The target is a PD-(D/E)XK nuclease domain-containing protein from Thermodesulfobacteriota.

Target sequence: HDWYRKTELSGYEGFYASIFYCYFTALGVEVRVEEAVSHGRLDMAVIFEGRCFLFEFKVVELEPEGKALEQIKARGYHEKYFDKCQNIYLIGVEFSKKERNIVGFEWEVVGD

Starting nanobody, numbered sequentially along the chain: EVQLVESGGGLVQAGGSLRLSCVASGISVALAFMAWYRQPPGNERDWVATIFVLLTRYADSVKGRFTVSRDNAKNTLYLQMNSLEPEDTATYYCWDAMNNIWGQGTLVTVSS

Co-folded model of the target and the binder:
Amino acid sequence: HDWYRKTELSGYEGFYASIFYCYFTALGVEVRVEEAVSHGRLDMAVIFEGRCFLFEFKVVELEPEGKALEQIKARGYHEKYFDKCQNIYLIGVEFSKKERNIVGFEWEVVGD
Amino acid sequence: EVQLVESGGGLVQAGGSLRLSCVASGISVALAFMAWYRQPPGNERDWVATIFVLLTRYADSVKGRFTVSRDNAKNTLYLQMNSLEPEDTATYYCWDAMNNIWGQGTLVTVSS
């Protein structure tokens, strides 16, 4: 199944995305990686109890840029999930190369 | 049914520390999208910190002094508050963003 295509993520983004993947997988929830959608490919979707959590991961040089969440919104990645979930959570995660840590975490709820 | 019960509030001198607890039932804190808010006397609730999985974010006013964490085995969310200031005096609430459920709150009073 195409849900486990995490090798297509960039190296740095793939490393951090893999940590989240392992976390959710260890908890036994449905995880889809590199999900094909109408206008591109979403990095990861987690589906749990009628809720969809849609993740995009980006690497930034130092400061958060907000581009991960904006990409989800601009490309309408969440549109595929309206029939699957009562609530859709768009989650942008940004990692700094220089800080070697998460520097941006933004979210938005859709389908309320 | 989701219930959230905060505890750990009390009277503390400026510069002191407290750890607040939020015991959850009806949800797993490991998968929950949760936050701490606080309501100073006579004011609106202000956002303090958010936690979802490995992601945390803090209000600028508490960054570096407060740490949100969880213990999945105890199904409990924590707020460690260090270097407390009189301006931190408030009733602190935990919030389950997924179900829009609030706890009853725990009062923190920081004396000079």

All structures and effects on binding here are computed by a model, and none is measured.

## Mutant 1

Is there any binding penalty from L31N+F52Y? Yes, a penalty is predicted relative to the starting design, which remains the incumbent, or best so far. The binder's L31, in CDR1, lies against target F24, L27, V29 and F48, while its F52, in CDR2, meets target F53, F55 and I91. Both edits add polar groups to greasy surroundings, a plausible cost, but the mutant cannot be placed reliably enough to check.

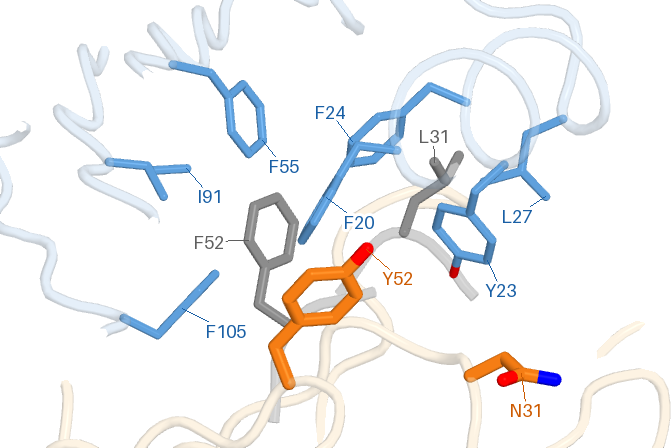
L31N+F52Y near target F24, L27, F55 and I91, with old side chains gray, new ones orange and target residues blue. Each close-up shows one of several predicted models, with close polar atoms joined by dashes; the text follows the consensus of the predictions, so the two can differ.

## Mutant 2

Does L31V+L54Y improve binding to the target? No, it is predicted to make binding worse. Valine has less reach than L31, and tyrosine is bulkier than L54, a CDR2 residue resting on the target's helical I19 and F20. Either could spoil the fit, though the mutant's position is uncertain.

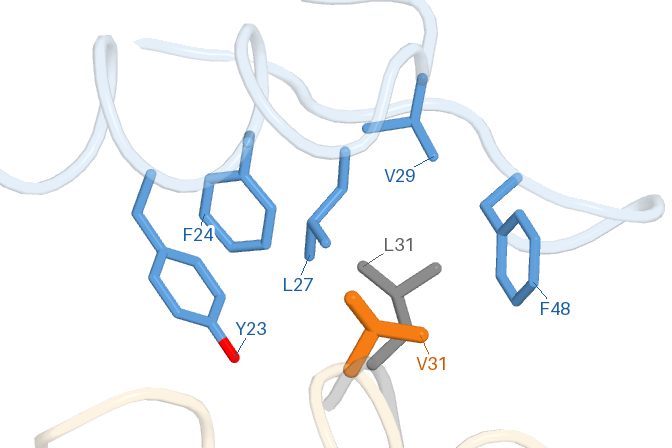
L31V, laid onto the incumbent's pose, near target F24, L27, V29 and F48.

## Mutant 3

Is L31Y+F52Y a good or a bad idea for binding? A bad one: modelled binding drops. The hydrophobic patches under both binder residues now face hydroxyl groups, and position 31 must also fit a ring. Crowding or buried polarity may be responsible, but no dependable pose emerges.

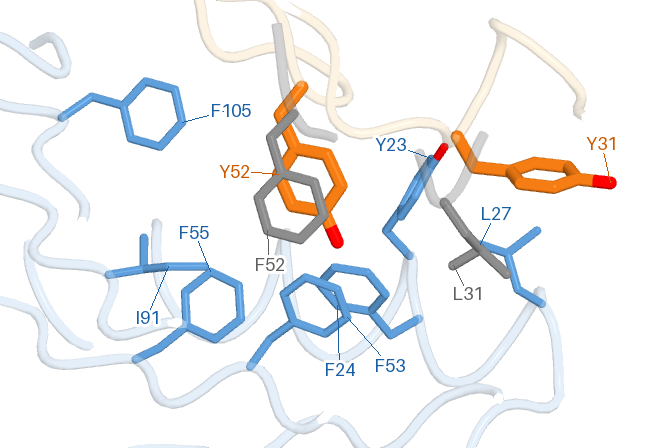
L31Y+F52Y near target F24, L27, F53, F55 and I91.

## Mutant 4

Does T50L+F52Y carry a binding penalty? None is predicted, and no bonus either, so the incumbent stays. Leucine enlarges the CDR2 threonine that touches target F105, and the new contacts are too uncertain to read. Since F52Y appears here without a net loss, the edits at 31 become the likelier culprits in mutants 1 and 3, unless T50L is compensating.

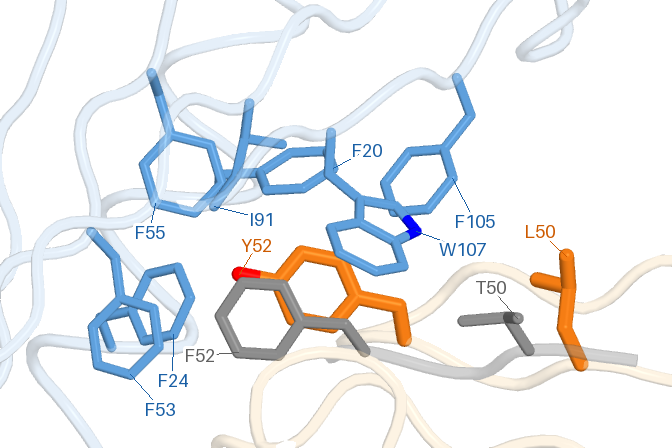
T50L+F52Y near target F53, F55, I91, F105 and W107.

## Mutant 5

Does L31F+L55R strengthen binding? No, the model expects it to weaken. The binder's L55, in CDR2, nestles among target F20, V93, I102 and F105, an unpromising place for arginine's charge. Phenylalanine keeps position 31 hydrophobic but changes its size and shape. Both are suspects, and the pose is unresolved.

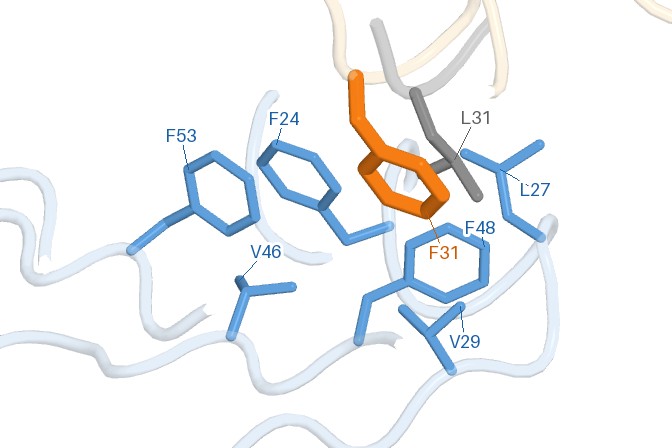
L31F near target F24, L27, V29 and F48.

## Mutant 6

Is T50M+L54W good or bad for binding? Bad, by the prediction. Both CDR2 side chains grow, one beside target F105 and the other beside target I19 and F20. Extra hydrophobic bulk helps only where there is room, and there may be too little here, although the model cannot settle on a placement.

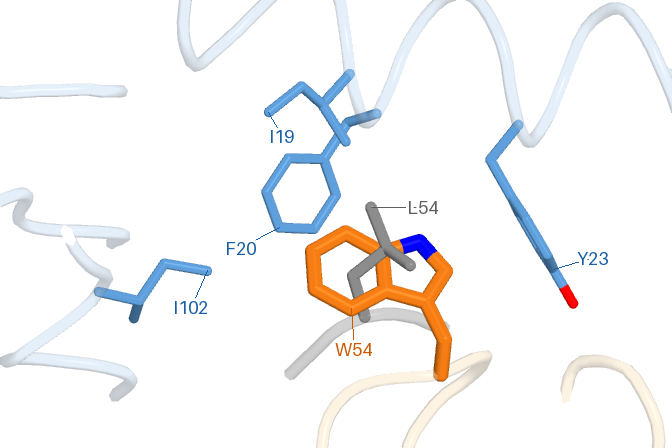
L54W near target I19, F20, Y23 and I102.

## Mutant 7

Does V53A+M98E cost any binding? No, it brings a predicted bonus and becomes the incumbent. In CDR3, M98 lay against target R51, F53 and Y89. Glutamate gives up the ring of target F53 but forms a salt bridge with R51 and a hydrogen bond to Y89. In CDR2, alanine keeps valine's contacts with target Y23 and F24 while losing F20. The binder's L31 also gains a backbone hydrogen bond to target R51. The polar pairings are an appealing explanation, but neither edit is tested alone.

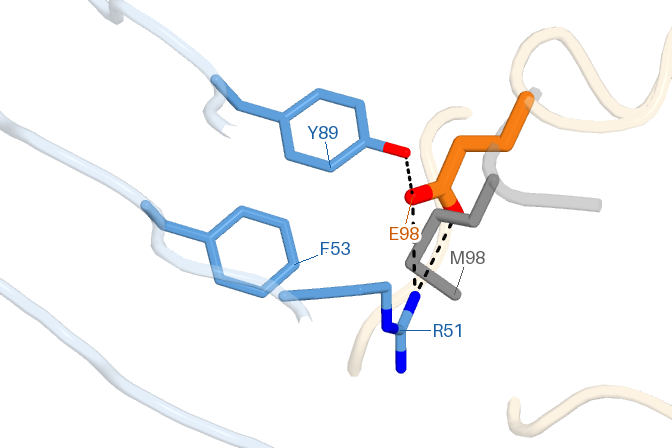
M98E near target R51, F53 and Y89.

## Mutant 8

Does F52P+L54I improve binding? No, predicted binding is far worse. In the incumbent, binder F52 spans target F24, F53, F55, I91 and F105, and binder L54 meets target I19, F20 and Y23. Proline removes that ring and constrains the backbone, while isoleucine branches closer to the backbone than leucine does. CDR2 may lose its shape, though no trustworthy pose confirms this.

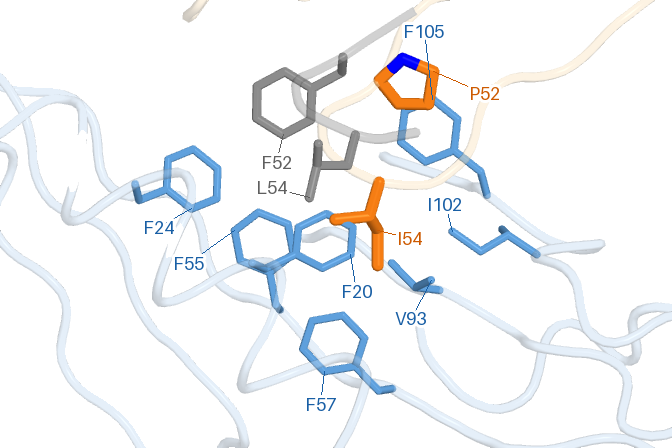
F52P+L54I, laid onto the incumbent's pose, near target F20, F24, F55 and F105.

## Mutant 9

Is F33Y+E98T a good idea for binding? No, computed affinity falls. The binder's F33, in CDR1, covers target F53, Y89, I91, F105 and W107, whereas tyrosine keeps only the last two. Threonine still touches target Y89 but loses both the hydrogen bond to it and the salt bridge to R51. The backbone bond from binder L31 goes too. Both sites lose contacts, so both may contribute.

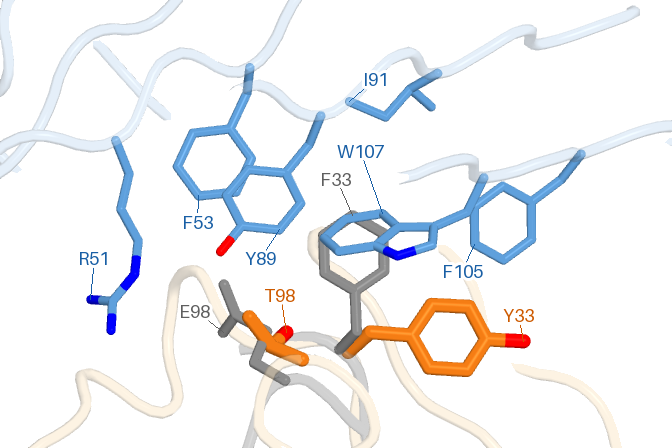
F33Y+E98T near target R51, F53, Y89, I91, F105 and W107.

## Mutant 10

Is there a penalty for R57K+N100K? None; the model gives it a bonus, making it the incumbent. In CDR2, R57 leaned on target F105, which lysine only grazes. Position 100, in CDR3, has no persistent target contact before or after, and binder F52 loses touch with target F105. The contacts do not explain this gain.

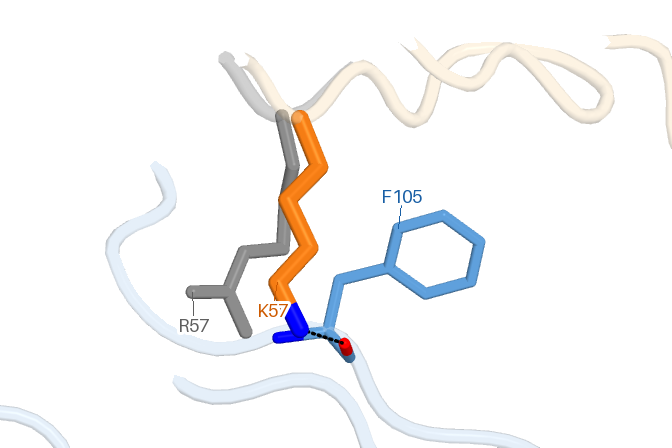
R57K beside target F105.

## Mutant 11

Does F52I+L55I help binding? No, it is predicted to do great harm. Binder F52 was seated against target F24, F53, F55 and I91, and binder L55 against target F20, V93, I102 and F105. Isoleucine keeps both sites greasy, yet the model can no longer place the nanobody with assurance. This suggests that shape matters as well as hydrophobicity.

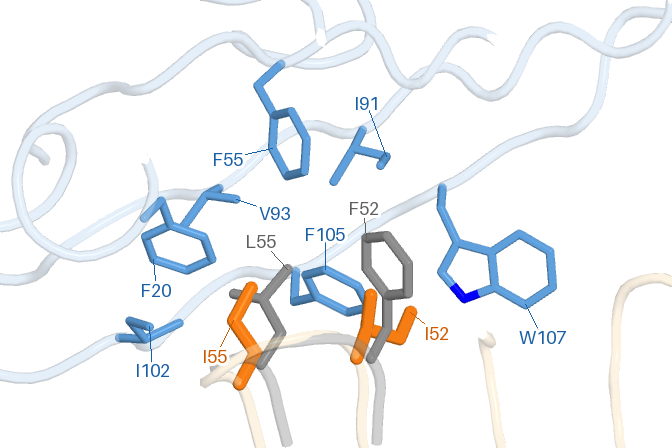
F52I+L55I near target F20, F55, I91, V93, I102 and F105.

## Mutant 12

Is F33L+K57R good or bad for binding? Bad, as modelled binding declines. The restored arginine rests on target F105 and hydrogen-bonds to its backbone, but leucine retains only W107 of the target residues that the binder's F33 covered. Binder E98 lets go of target Y89, and binder L31 loses its bond to target R51 while picking up V29. The missing ring probably matters, although undoing R57K may also cost something.

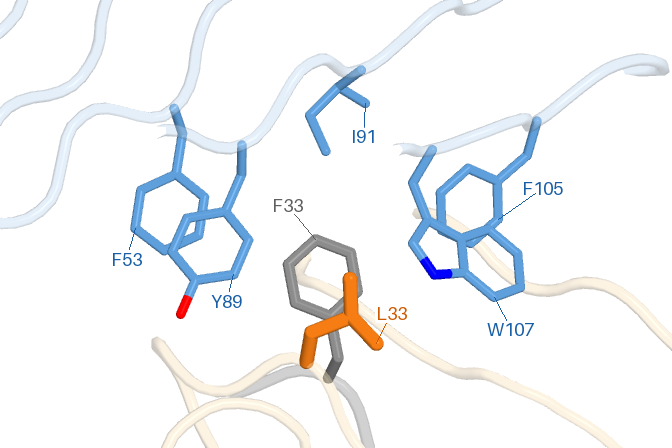
F33L near target F53, Y89, I91, F105 and W107.

## Mutant 13

Does L55W+K57Y incur a binding penalty? Yes, a large predicted one. Tryptophan keeps target I102 and F105 but loses leucine's contacts with F20 and V93, as if too large to settle in. Tyrosine finds no lasting partner where lysine brushed target F105. Farther away, binder F33 loses target F53 and Y89, and binder L31 its bond to target R51, suggesting a wider shift.

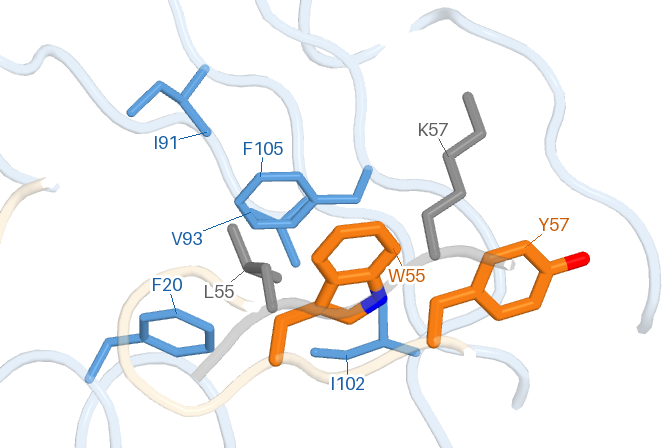
L55W+K57Y near target F20, V93, I102 and F105.

## Mutant 14

Does F33W+E98F improve binding? Yes, predicted binding improves, and this mutant becomes the incumbent. Tryptophan holds target Y89, I91, F105 and W107, giving up F53. Phenylalanine at 98 sacrifices glutamate's salt bridge and hydrogen bond but lies against target F48, R51, F53 and Y89. Broad ring contact across these strands seems able to replace the polar pairing, though the credit belongs to the edits jointly. Elsewhere, binder K57 reaches target W107, binder L31 trades its bond to target R51 for contact with V29, and binder F52 loses target F55.

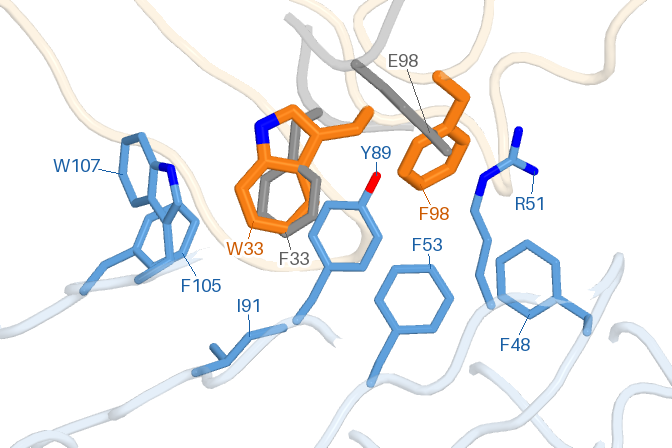
F33W+E98F near target F48, R51, F53, Y89, I91, F105 and W107.

## Mutant 15

Is F52V+A53W a good or a bad idea? A bad one for predicted binding. Valine loses target F24, F53 and I91, touching only F105. The neighboring tryptophan takes over that surface, adding target F53, F55, I91 and F105 to alanine's Y23 and F24. However, binder W33 loses target Y89, binder T50 loses W107 and binder L55 loses V93. Moving the ring along CDR2 appears to unsettle its neighbors, despite a new hydrogen bond from binder N99 to target R51.

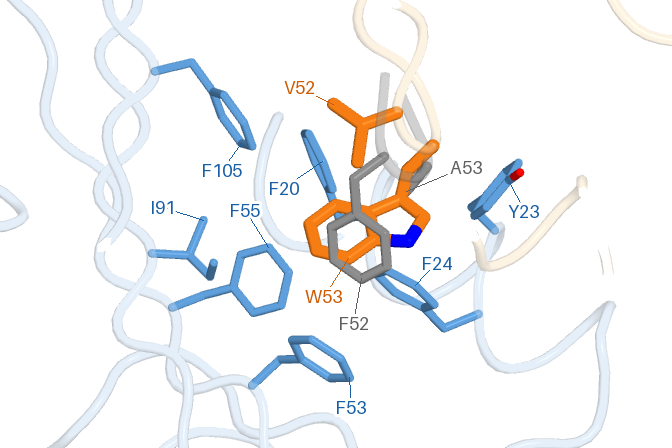
F52V+A53W near target Y23, F24, F53, F55, I91 and F105.

## Mutant 16

Is any binding lost with T50I+L55S? Yes, the computed loss is large. Isoleucine does not maintain threonine's contact with target W107. Small, polar serine keeps only target F105, abandoning F20, V93 and I102 and probably leaving that hydrophobic pocket underfilled. Binder W33 also loses target Y89, binder F52 loses F24, and binder K57 loses a hydrogen bond to the F105 backbone. New contacts from binder F52, A53 and N99 evidently do not compensate.

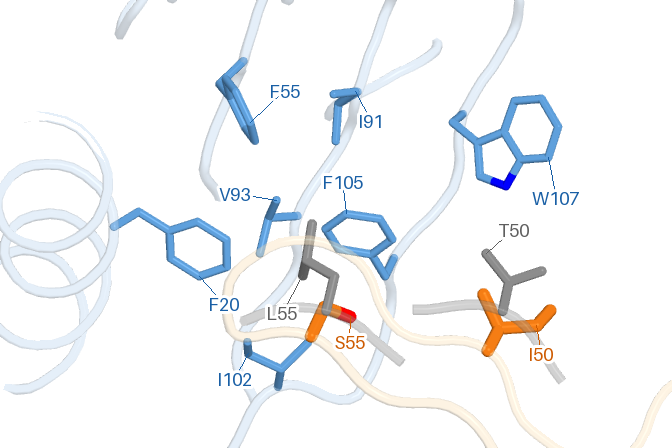
T50I+L55S near target F20, V93, I102, F105 and W107.

## Mutant 17

Does L31I+K100S make binding better? No, the prediction is worse. Isoleucine keeps target F24, L27 and F48 but misses V29, and serine loses lysine's faint touch on target D112. Leucine's shape may fit more closely, or lysine's charge may help near the aspartate; this pair cannot separate the two.

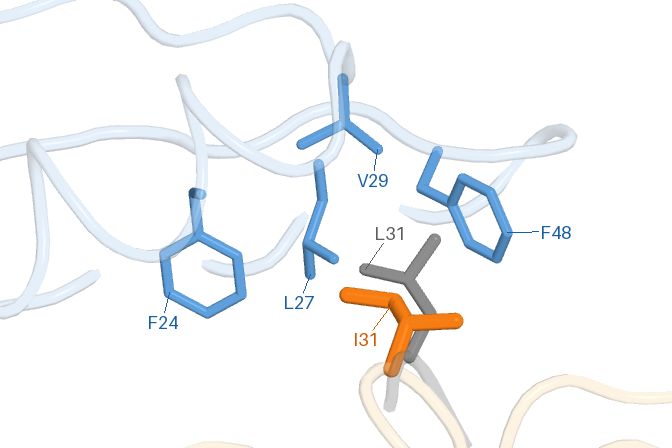
L31I near target F24, L27, V29 and F48.

## Mutant 18

Is L54F+K57V good or bad for binding? Bad, with a steep predicted drop. Phenylalanine puts a rigid ring where binder L54 fitted against target I19, F20 and Y23. In the incumbent, binder K57 lies along target F105 and W107, hydrogen-bonds to the F105 backbone and forms a salt bridge with E106. Valine has neither the reach nor the charge to do the same. Both edits could hurt, but the mutant's pose is too doubtful to tell.

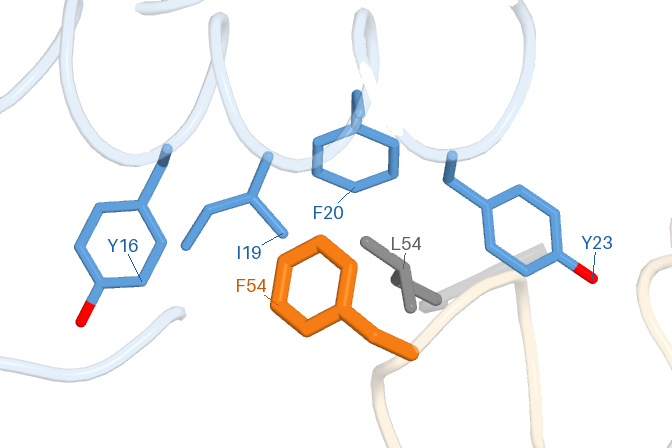
L54F near target Y16, I19, F20 and Y23.

## What the target wants

The best design overall is mutant 14, which differs from the start by F33W+V53A+R57K+M98F+N100K. Its predicted binding is far better than the starting design's, and its modelled interface is moderately confident.

Final sequence: EVQLVESGGGLVQAGGSLRLSCVASGISVALAWMAWYRQPPGNERDWVATIFALLTKYADSVKGRFTVSRDNAKNTLYLQMNSLEPEDTATYYCWDAFNKIWGQGTLVTVSS

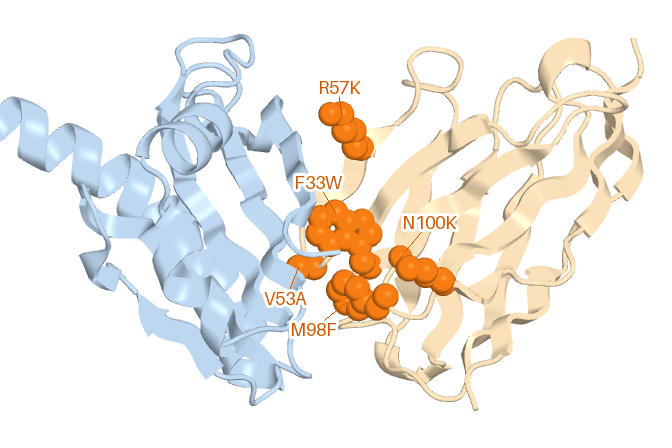
The final complex, with the target pale blue, the binder pale orange and side chains that differ from the start as orange spheres.

The predictions favor a largely hydrophobic, closely shaped surface, with the caveat that every edit comes paired with another. Against the target's strands, they favor rings on the binder: tryptophan at 33 over Y89, I91, F105 and W107, phenylalanine at 52 over F53 and I91, and phenylalanine at 98 over F48, R51, F53 and Y89. Glutamate at 98 offers a polar alternative by pairing with target R51.

Along the target's helical face and the adjoining pocket, they favor leucine at binder positions 31, 54 and 55, where every mutant with a replacement fares worse, and a small alanine at 53. Polar anchors complete the interface: binder K57 engages target E106 and the F105 backbone, while binder R70, in the framework, and the backbone of A30 hydrogen-bond to target Y23. Threonine at 50 and lysine at 100 are retained on thinner evidence.

The predictions argue against removing the rings at binder positions 33 and 52, putting short threonine at 98, adding bulk or polarity at the three leucines, or assuming that isoleucine can stand in for leucine.